# Substitutions in a nanobody against dynein light chain

An isoleucine stands out at this site on eukaryotic dynein light chain: it sits on a loop, while its neighbors in the site lie in helices. Those helices present a mix of hydrophobic, polar and charged side chains.

Target sequence: MADKSELNINSNDKVVVKSVDMADEQQEVAIQLAQTSLAKFTTEKDVAANIKKEFDRKYLPNWHCIVGRSFGSYVTHETRQFIYFYVNDTAILLFKTS

Starting nanobody (VHH): EVQLVESGGGLVQPGGSLRLSCAASGGTSRIYIMGWFRQAPGKEREFVAAIVMVLLFPAYADSVKGRFTISADNSKNTAYLQMNSLKPEDTAVYYCAKKSLYSDKDWGQGTLVTVSS

Backbone model:
């Protein structure tokens, strides 16, 4: 389930889902948004901010997003509202709380 | 079966504008990206712009930022590329593309854009 083919229109990105509790359609949105955010913004902070803001707009608050090359994490999330994945060497953690 | 119907190409003088459109039909995924690539003679096909359709979230190649704007009408499954301040180096065949999560990229047949004085 995690090691899907390349998913962006720019073709060379490698996407690997490491851990997920999320509906398939929402996973697709998260992955595609991450790919385009990484193409658009130059800092990990701006990428994370954009992903969080678009998810809040589409799926209602409160989403949280962390973007980086290497980090540990331990979080509590709402059921069915969590994904942790890589786009190339960049890790993205995205989840929702009340 | 995905089909991409492209329109809007042509001949324009430097500094001019053109608007490309690409209407998608068929396919099964409701979540997808649409965009454009272009290929000039003797060069490799290169990324121009893309939009995440459900979010209307765009991305651009550096060479077109500030001059091109991608947009979409989800009710028509159509993406649009407004090309302003065109330069001779923008001359290329522009290919619409559609990509969903689990599919290979689908390509349009291409539309020629020529920028010359």
């Amino acid at each position: 389930m995690a090691d899907k083919s390349e998913l962006n229109i720019n073709s060379n990105d490698k996407v690997v889902v490491k851990s997920v509790d999320m509906a398939d359609e929402q996973q697709e949105v998260a992955i595609q948004l991450a790919q385009t955010s990484l193409a658009k913004f130059t800092t990990e902070k701006d990428v994370a901010a954009n992903i969080k803001k678009e998810f809040d707009r589409k799926y209602l608050p409160n989403w949280h997003c962390i973007v980086g090359r290497s980090f540990g994490s331990y979080v509590t999330h709402e059921t069915r509202q969590f994904i942790y994945f890589y786009v190339n060497d960049t890790a993205i953690l995205l989840f929702k709380t009340s | 079966e995905v089909q991409l119907v492209e329109s809007g190409g042509g001949l324009v003088q430097p500094g001019g504008s053109l608007r490309l459109s690409c209407a998608a039909s068929g396919g099964t995924s409701r979540i997808y990206i649409m965009g454009w690539f272009r290929q000039a003679p003797g060069k490799e096909r290169e990324f121009v712009a893309a939009i995440v359709m459900v979010l209307l979230f765009p991305a651009y190649a550096d060479s077109v930022k500030g001059r091109f704007t991608i947009s979409a009408d989800n009710s028509k499954n159509t993406a649009y590329l407004q090309m302003n301040s065109l330069k001779p180096e923008d001359t290329a065949v522009y290919y619409c593309a559609k990509k969903s999560l689990y599919s290979d990229k689908d390509w349009g047949q291409g539309t020629l854009v020529t920028v010359s004085s």

Every structure and binding effect described here is a computational prediction, not a measurement. Residues are numbered sequentially along each chain, without an antibody numbering scheme.

In the starting model, the nanobody's framework and CDR3 gather around that isoleucine, target I9. CDR1 lies by target E25, E28 and V29, and CDR2 reaches across target V29, L33 and T36. Each step makes substitutions in the parent, the best design so far, and is judged against it.

## V52L

If V52L is introduced, does binding go down?

Prediction: No, it goes up by a large margin. In CDR2, valine touches target T36, whereas leucine lies against target Q32 and L33. Binder S29 also gains a hydrogen bond to target E28. Leucine's extra reach probably lets it bury more of the hydrophobic helix surface. This variant becomes the parent.

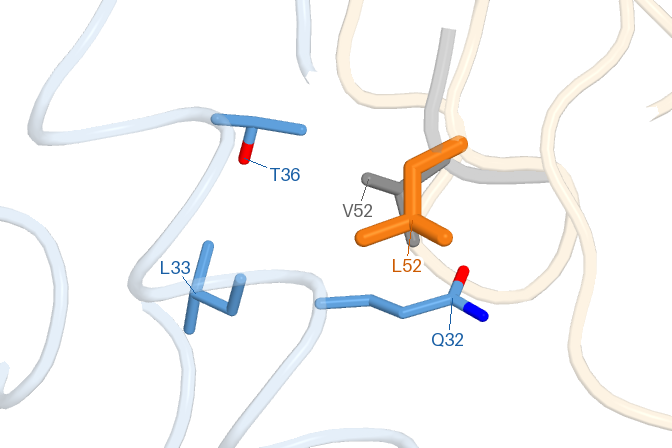
V52L beside target Q32, L33 and T36, with the old side chain in gray, the new one in orange and target residues in blue. In every panel, a dashed line is a polar contact in that particular model; the description keeps to bonds found in a majority of the models.

## I31L/F57N

Would I31L/F57N be a stronger or a weaker candidate for binding?

Prediction: Much weaker, it seems. In the parent, CDR1's I31 rests against target E25, E28 and V29, and CDR2's F57 against target T36, K40 and N50. The variant cannot be placed reliably. Altered branching at 31 or a polar amide at 57 could be responsible, and the parent stays.

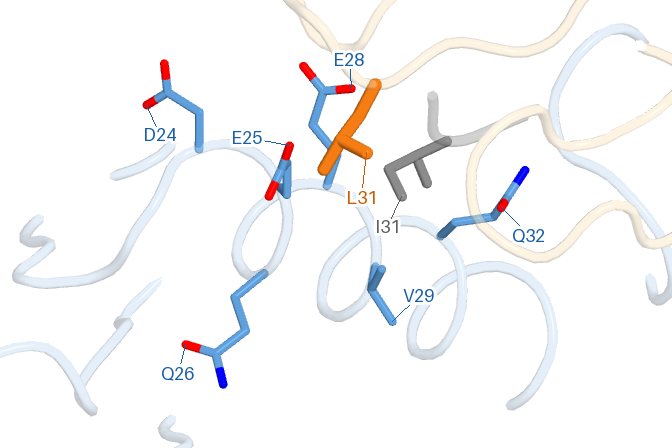
I31L with nearby target residues, including E25, E28 and V29.

## I31Y/Y32F

Which better describes I31Y/Y32F: a stronger binder than the parent, or a weaker one?

Prediction: A far weaker one. Both positions are in CDR1, where Y32 only grazes target Q32. No dependable model of the complex emerges. A ring may be too bulky for the space binder I31 occupies by target V29, though the hydroxyl lost at 32 could also matter. Neither substitution is kept.

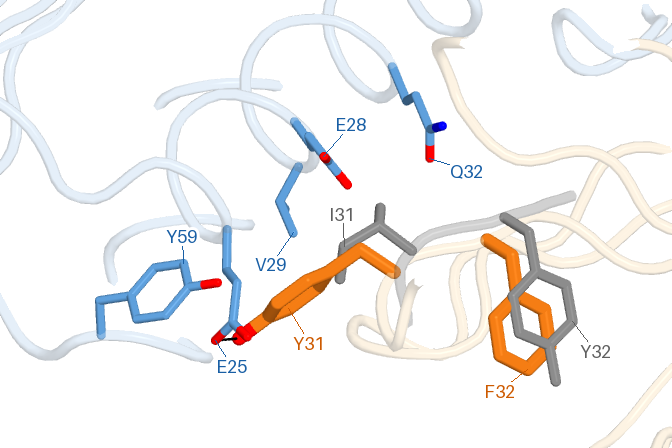
I31Y/Y32F near target E25, E28, V29 and Q32.

## I31V/K105P

Suppose someone swaps in I31V/K105P. Is that an upgrade for binding?

Prediction: Yes, an upgrade. The smaller valine keeps the contacts with target E25, E28 and V29. In CDR3, K105 gives up hydrogen bonds to target N10 and the I9 backbone, and proline leans on I9 instead. Binder A97 also meets target I9, while F47 meets target L7 and R30 settles against target E25. Nonpolar contact around the target's loop may explain the gain, but the substitutions act together here. Both carry forward.

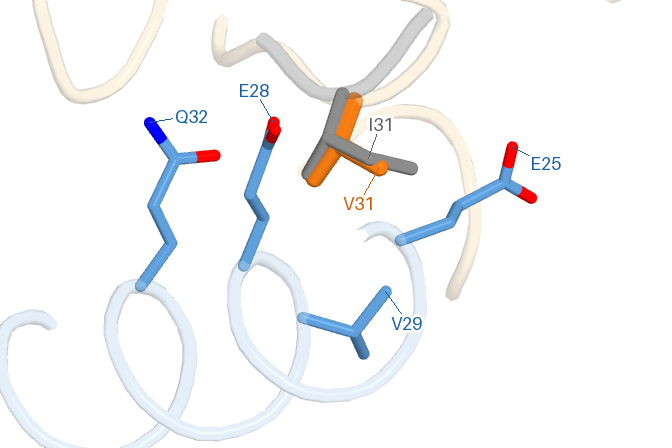
I31V beside target E25, E28, V29 and Q32.

## R30K/S100V

Does binding drop with R30K/S100V?

Prediction: No, it holds about steady. In CDR1, lysine still touches target E25 but lacks arginine's salt bridge, and binder V31 loses touch with E25. In CDR3, position 100 skims target Q32 as either serine or valine, while Y102 gains target V15. The salt bridge may be worth little, or its loss may be offset. The parent is retained.

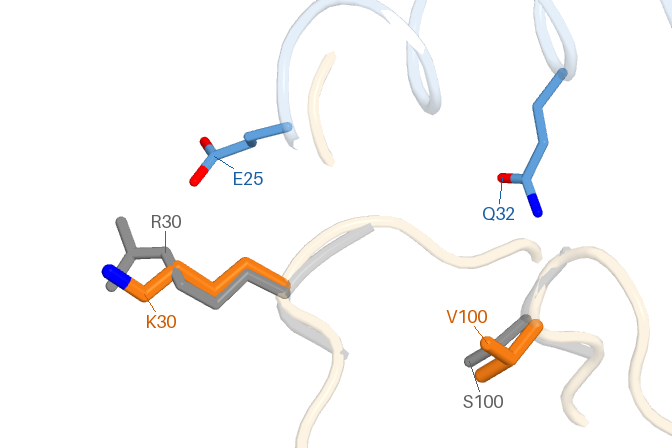
R30K/S100V with target E25 and Q32.

## V31I

Is V31I a stronger or a weaker candidate?

Prediction: Neither; it seems equivalent. Isoleucine covers the same target residues, E25, E28 and V29, and adds a backbone hydrogen bond to target Q32, while binder I33 loses contact with Q32. Either beta-branched side chain appears to fit, which points to K105P as the likelier source of the earlier gain. Valine stays.

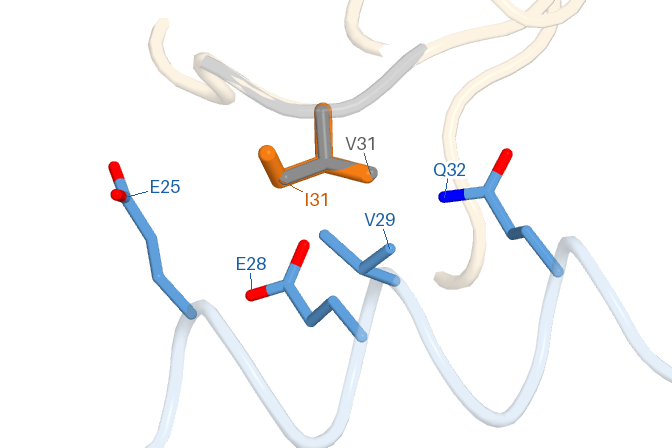
V31I alongside target E25, E28, V29 and Q32.

## P58I/Y102R

Is P58I/Y102R better described as a stronger binder than the parent, or a weaker one?

Prediction: A weaker one. Position 58 in CDR2 keeps its backbone hydrogen bond to target K40. In CDR3, Y102 only brushes target I31, and arginine finds no lasting partner. Binder I33 shifts from target Q32 to T36, and A59 gains target L7. These small changes do not clearly explain the decline, and the pair is dropped.

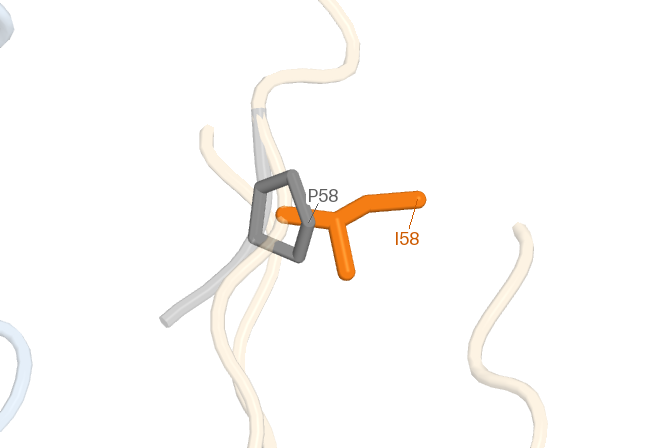
P58I, with no target residue close enough to be drawn.

## L52V/K99V

Would swapping in L52V/K99V be an upgrade?

Prediction: No, a downgrade. Valine at 52 retreats from target Q32 and L33 to T36. In CDR3, position 99 trades contact with target I9 for a backbone hydrogen bond to target Q32. Binder Y32 gains a similar bond, but the hydrogen bond from S29 to target E28 disappears. Undoing V52L plausibly accounts for some of the loss. The parent stands.

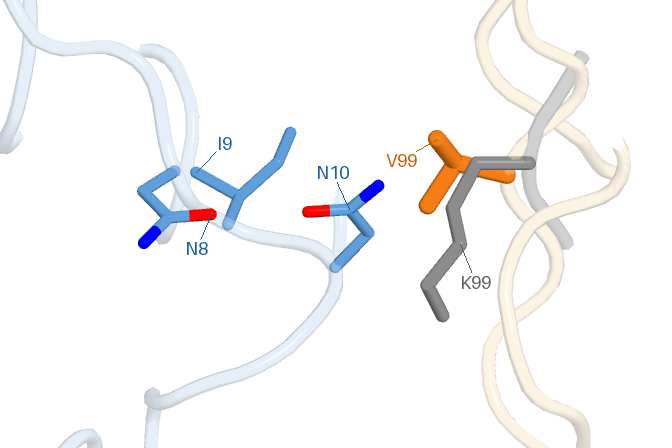
K99V near target N8, I9 and N10.

## V31I/L55I

If V31I/L55I is introduced, does binding go down?

Prediction: Yes, it drops sharply. Binder I31 behaves as it does alone, where it is neutral, so L55I is the likely cause. In CDR2, L55 spans target V29, L33 and K58, with a backbone hydrogen bond to target R57. Isoleucine keeps all of this except V29. Branching closer to the backbone seems to spoil the fit, despite identical size. The variant is set aside.

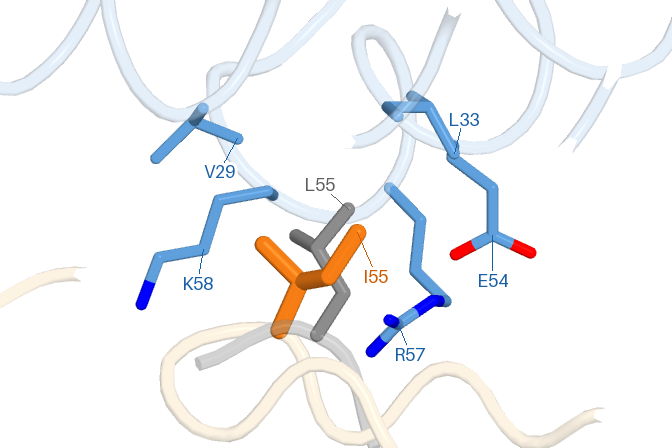
L55I among target V29, L33, E54, R57 and K58.

## Y32L/L52R

Would Y32L/L52R make a stronger or a weaker candidate?

Prediction: Far weaker, it seems. The model gives no trustworthy binding arrangement. Arginine brings a long, charged side chain to where binder L52 meets target Q32 and L33, and burying that charge is probably costly. Removing the ring at binder position 32 may contribute, although it scarcely contacts the target. The parent is unchanged.

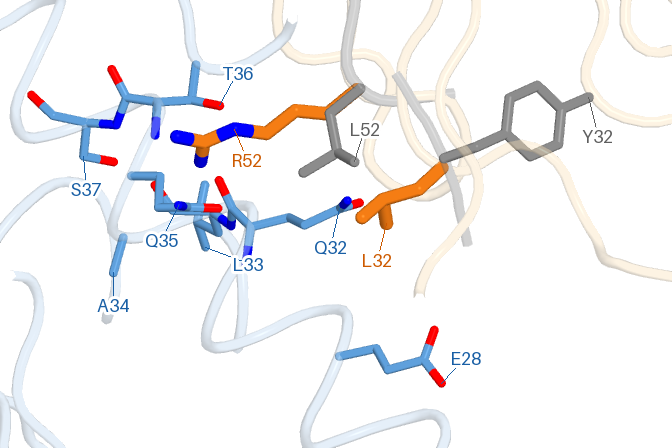
Y32L/L52R laid onto the parent's pose, near target Q32, L33 and T36.

## S29I/L101I

Which fits S29I/L101I better: a stronger binder, or a weaker one?

Prediction: A much weaker one. In the parent, S29 in CDR1 hydrogen-bonds to target E28, and L101 in CDR3 nestles against target E28, I31 and Q32. Isoleucine removes the hydroxyl at 29 and moves the branch at 101. The variant's position on the target is uncertain, so the blame cannot be divided. Neither is adopted.

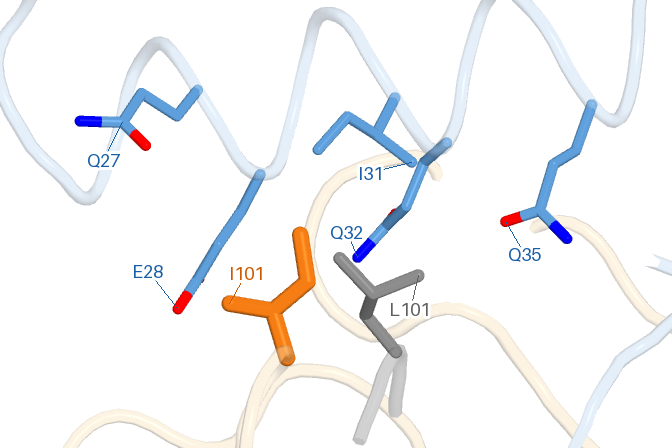
L101I near target E28, I31, Q32 and Q35.

## L52F/L101Y

Suppose L52F/L101Y is swapped in. Does that count as an upgrade?

Prediction: No, a large downgrade. Both binder leucines contact target Q32, with L52 also meeting target L33, and L101 meeting target E28 and I31. With aromatic replacements, no convincing complex is found. One or both rings may be too large to sit against the helix, and the leucines remain.

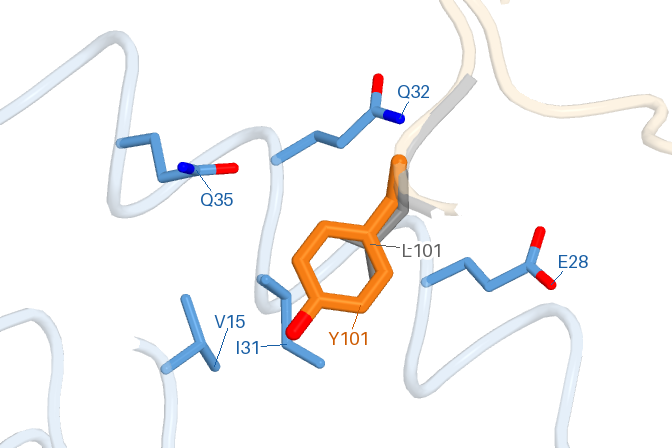
L101Y with target V15, E28, I31, Q32 and Q35.

## K99A

Does introducing K99A lower binding?

Prediction: Yes, it drops. Alanine still touches target I9, but binder A97 no longer does, and S29 loses its hydrogen bond to target E28. Lysine's long side chain may help hold the nanobody in position, which would also fit the decline with L52V/K99V. Lysine is kept.

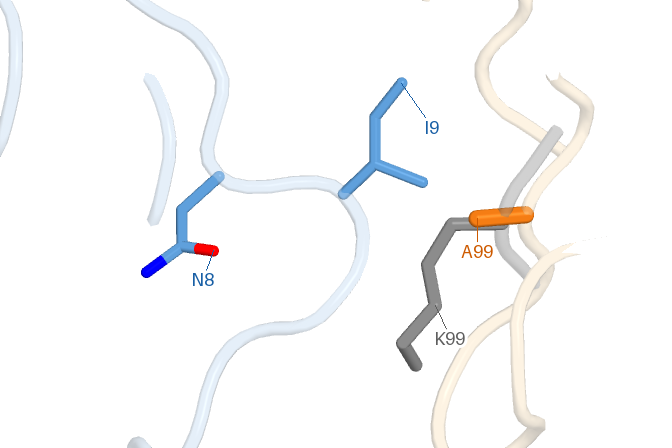
K99A next to target N8 and I9.

## L55D/A59V

Is L55D/A59V a stronger or a weaker candidate for binding?

Prediction: Much weaker, it seems. The variant has no reliable placement. Aspartate puts a short, charged group where binder L55 covers target V29, L33 and K58, probably a poor exchange even with that lysine nearby. A59, also in CDR2, only just reaches target T36, and valine's share in the result is unknown. The parent stays.

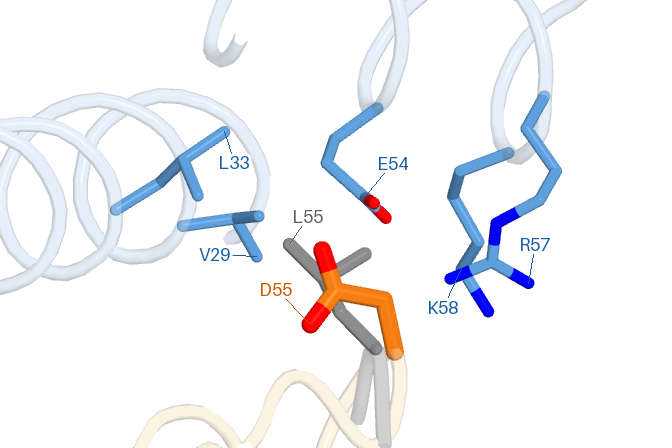
L55D laid onto the parent's pose, among target V29, L33, E54, R57 and K58.

## V31L/Y32F

Compared with the parent, is V31L/Y32F a stronger binder or a weaker one?

Prediction: A far weaker one. The parent's V31 contacts with target E25, E28 and V29 give way to an unresolved binding mode. Leucine at 31 and phenylalanine at 32 each appear in an earlier unfavorable pair. Position 31 may need beta-branching, or Y32 its hydroxyl, but neither substitution is tested alone. Both are discarded.

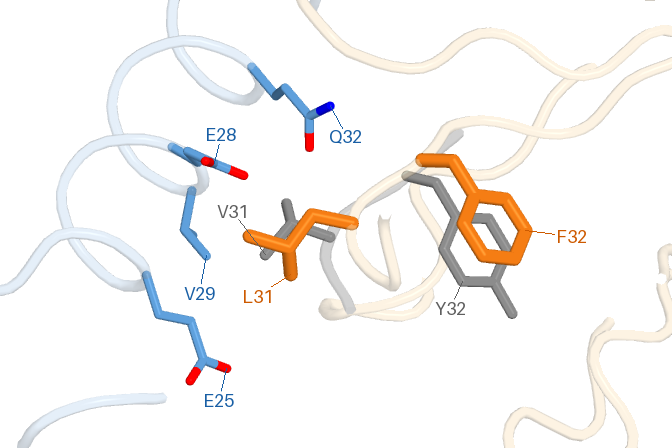
V31L/Y32F beside target E25, E28, V29 and Q32.

## F57V/P58A

If someone swaps in F57V/P58A, is that an upgrade?

Prediction: Yes, a large upgrade. Valine keeps phenylalanine's contacts with target L33, T36 and E54 while letting go of K40 and N50. Alanine at 58 loses the backbone hydrogen bond to target K40, but binder A59 now rests against target A39 and K40. Binder Y32 gains a backbone hydrogen bond to target Q32, as S29 loses its bond to target E28.

A smaller side chain and a less constrained backbone may let CDR2 settle onto the helix, though neither substitution can be credited alone. This variant becomes the parent.

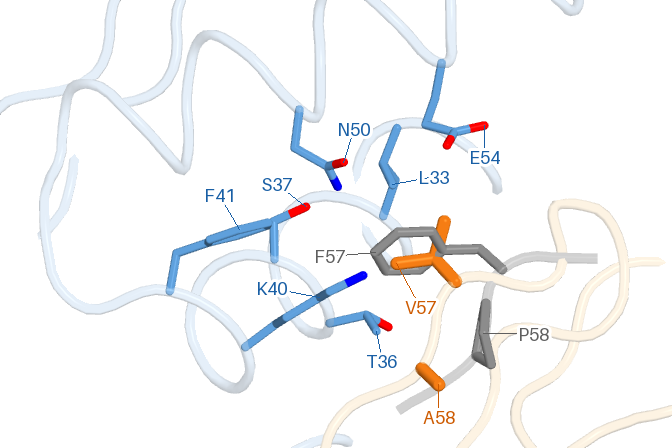
F57V/P58A with target residues including L33, T36, K40, N50 and E54.

## Y32K/L52K

With Y32K/L52K, does binding go down?

Prediction: Yes, it falls steeply. In the parent, Y32 makes a backbone hydrogen bond to target Q32, and L52 covers target Q32 and L33. The lysine variant cannot be modelled on the target with confidence. As with arginine, a charge at 52 probably suits this surface poorly, but position 32 again changes too. The pair is not kept.

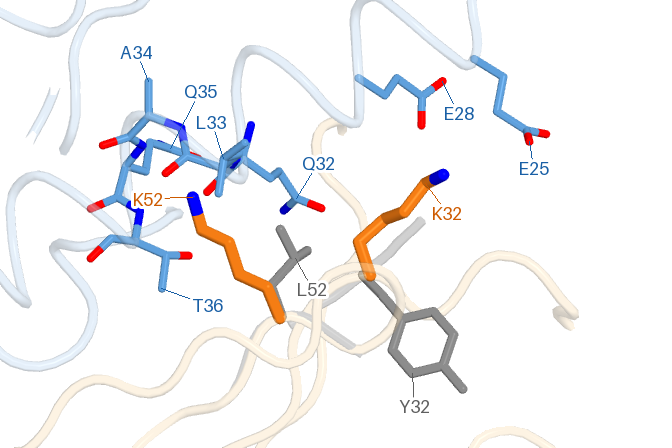
Y32K/L52K laid onto the parent's pose, near target E28, Q32, L33 and T36.

## L101M

Would L101M be a stronger or a weaker candidate?

Prediction: Weaker, it seems. Methionine keeps target E28 and I31 but loses Q32. The backbone hydrogen bonds from binder Y32 and K99 to target Q32 vanish too, although Y102 gains target E28. Leucine's compact fork may seat the loops around Q32 better than a flexible, unbranched chain does. The parent is retained.

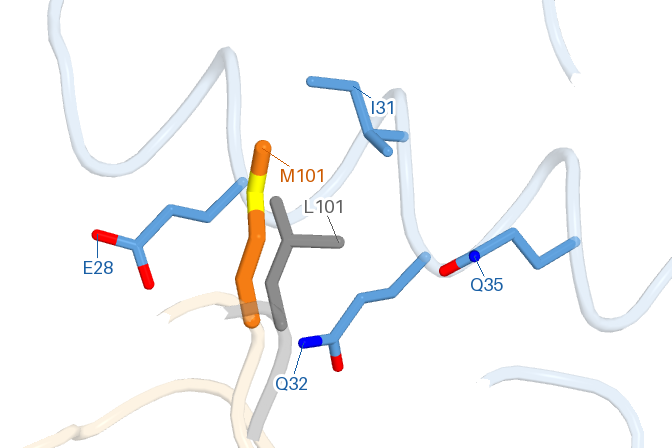
L101M beside target E28, I31, Q32 and Q35.

## What this target wants from a binder

The best design carries I31V/V52L/F57V/P58A/K105P. It is predicted to bind far better than the start, and its interface is modelled with confidence.

Final nanobody: EVQLVESGGGLVQPGGSLRLSCAASGGTSRVYIMGWFRQAPGKEREFVAAILMVLLVAAYADSVKGRFTISADNSKNTAYLQMNSLKPEDTAVYYCAKKSLYSDPDWGQGTLVTVSS

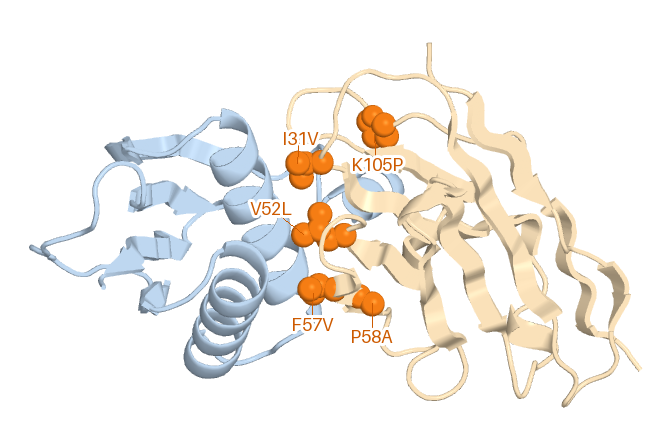
The final complex, with the target in pale blue, the binder in pale orange and side chains that differ from the start as orange spheres.

The predictions favor medium-sized aliphatic side chains along the target helix from E25 to K40, which carries most of the final interface. Target I9, prominent at the start, is no longer among the main contacts.

Leucine is favored at binder position 52, against target Q32 and L33; at 55, against target V29, L33 and K58; and at 101, against target E28, I31 and Q32. Shape matters as well as hydrophobicity, since isoleucine at 55 and methionine at 101 both weaken predicted binding.

Binder position 31 takes valine or isoleucine beside target V29, and V57 with A58 is the favored pairing near target L33 and T36. The predictions also support keeping P105, along with Y32 and K99, whose modelled backbone hydrogen bonds engage target Q32. The salt bridge from binder R30 to target E25 appears less important.

On the evidence of paired substitutions only, the predictions argue against charges at binder positions 52 and 55, aromatic rings at 31, 52 and 101, leucine at 31, and replacing Y32.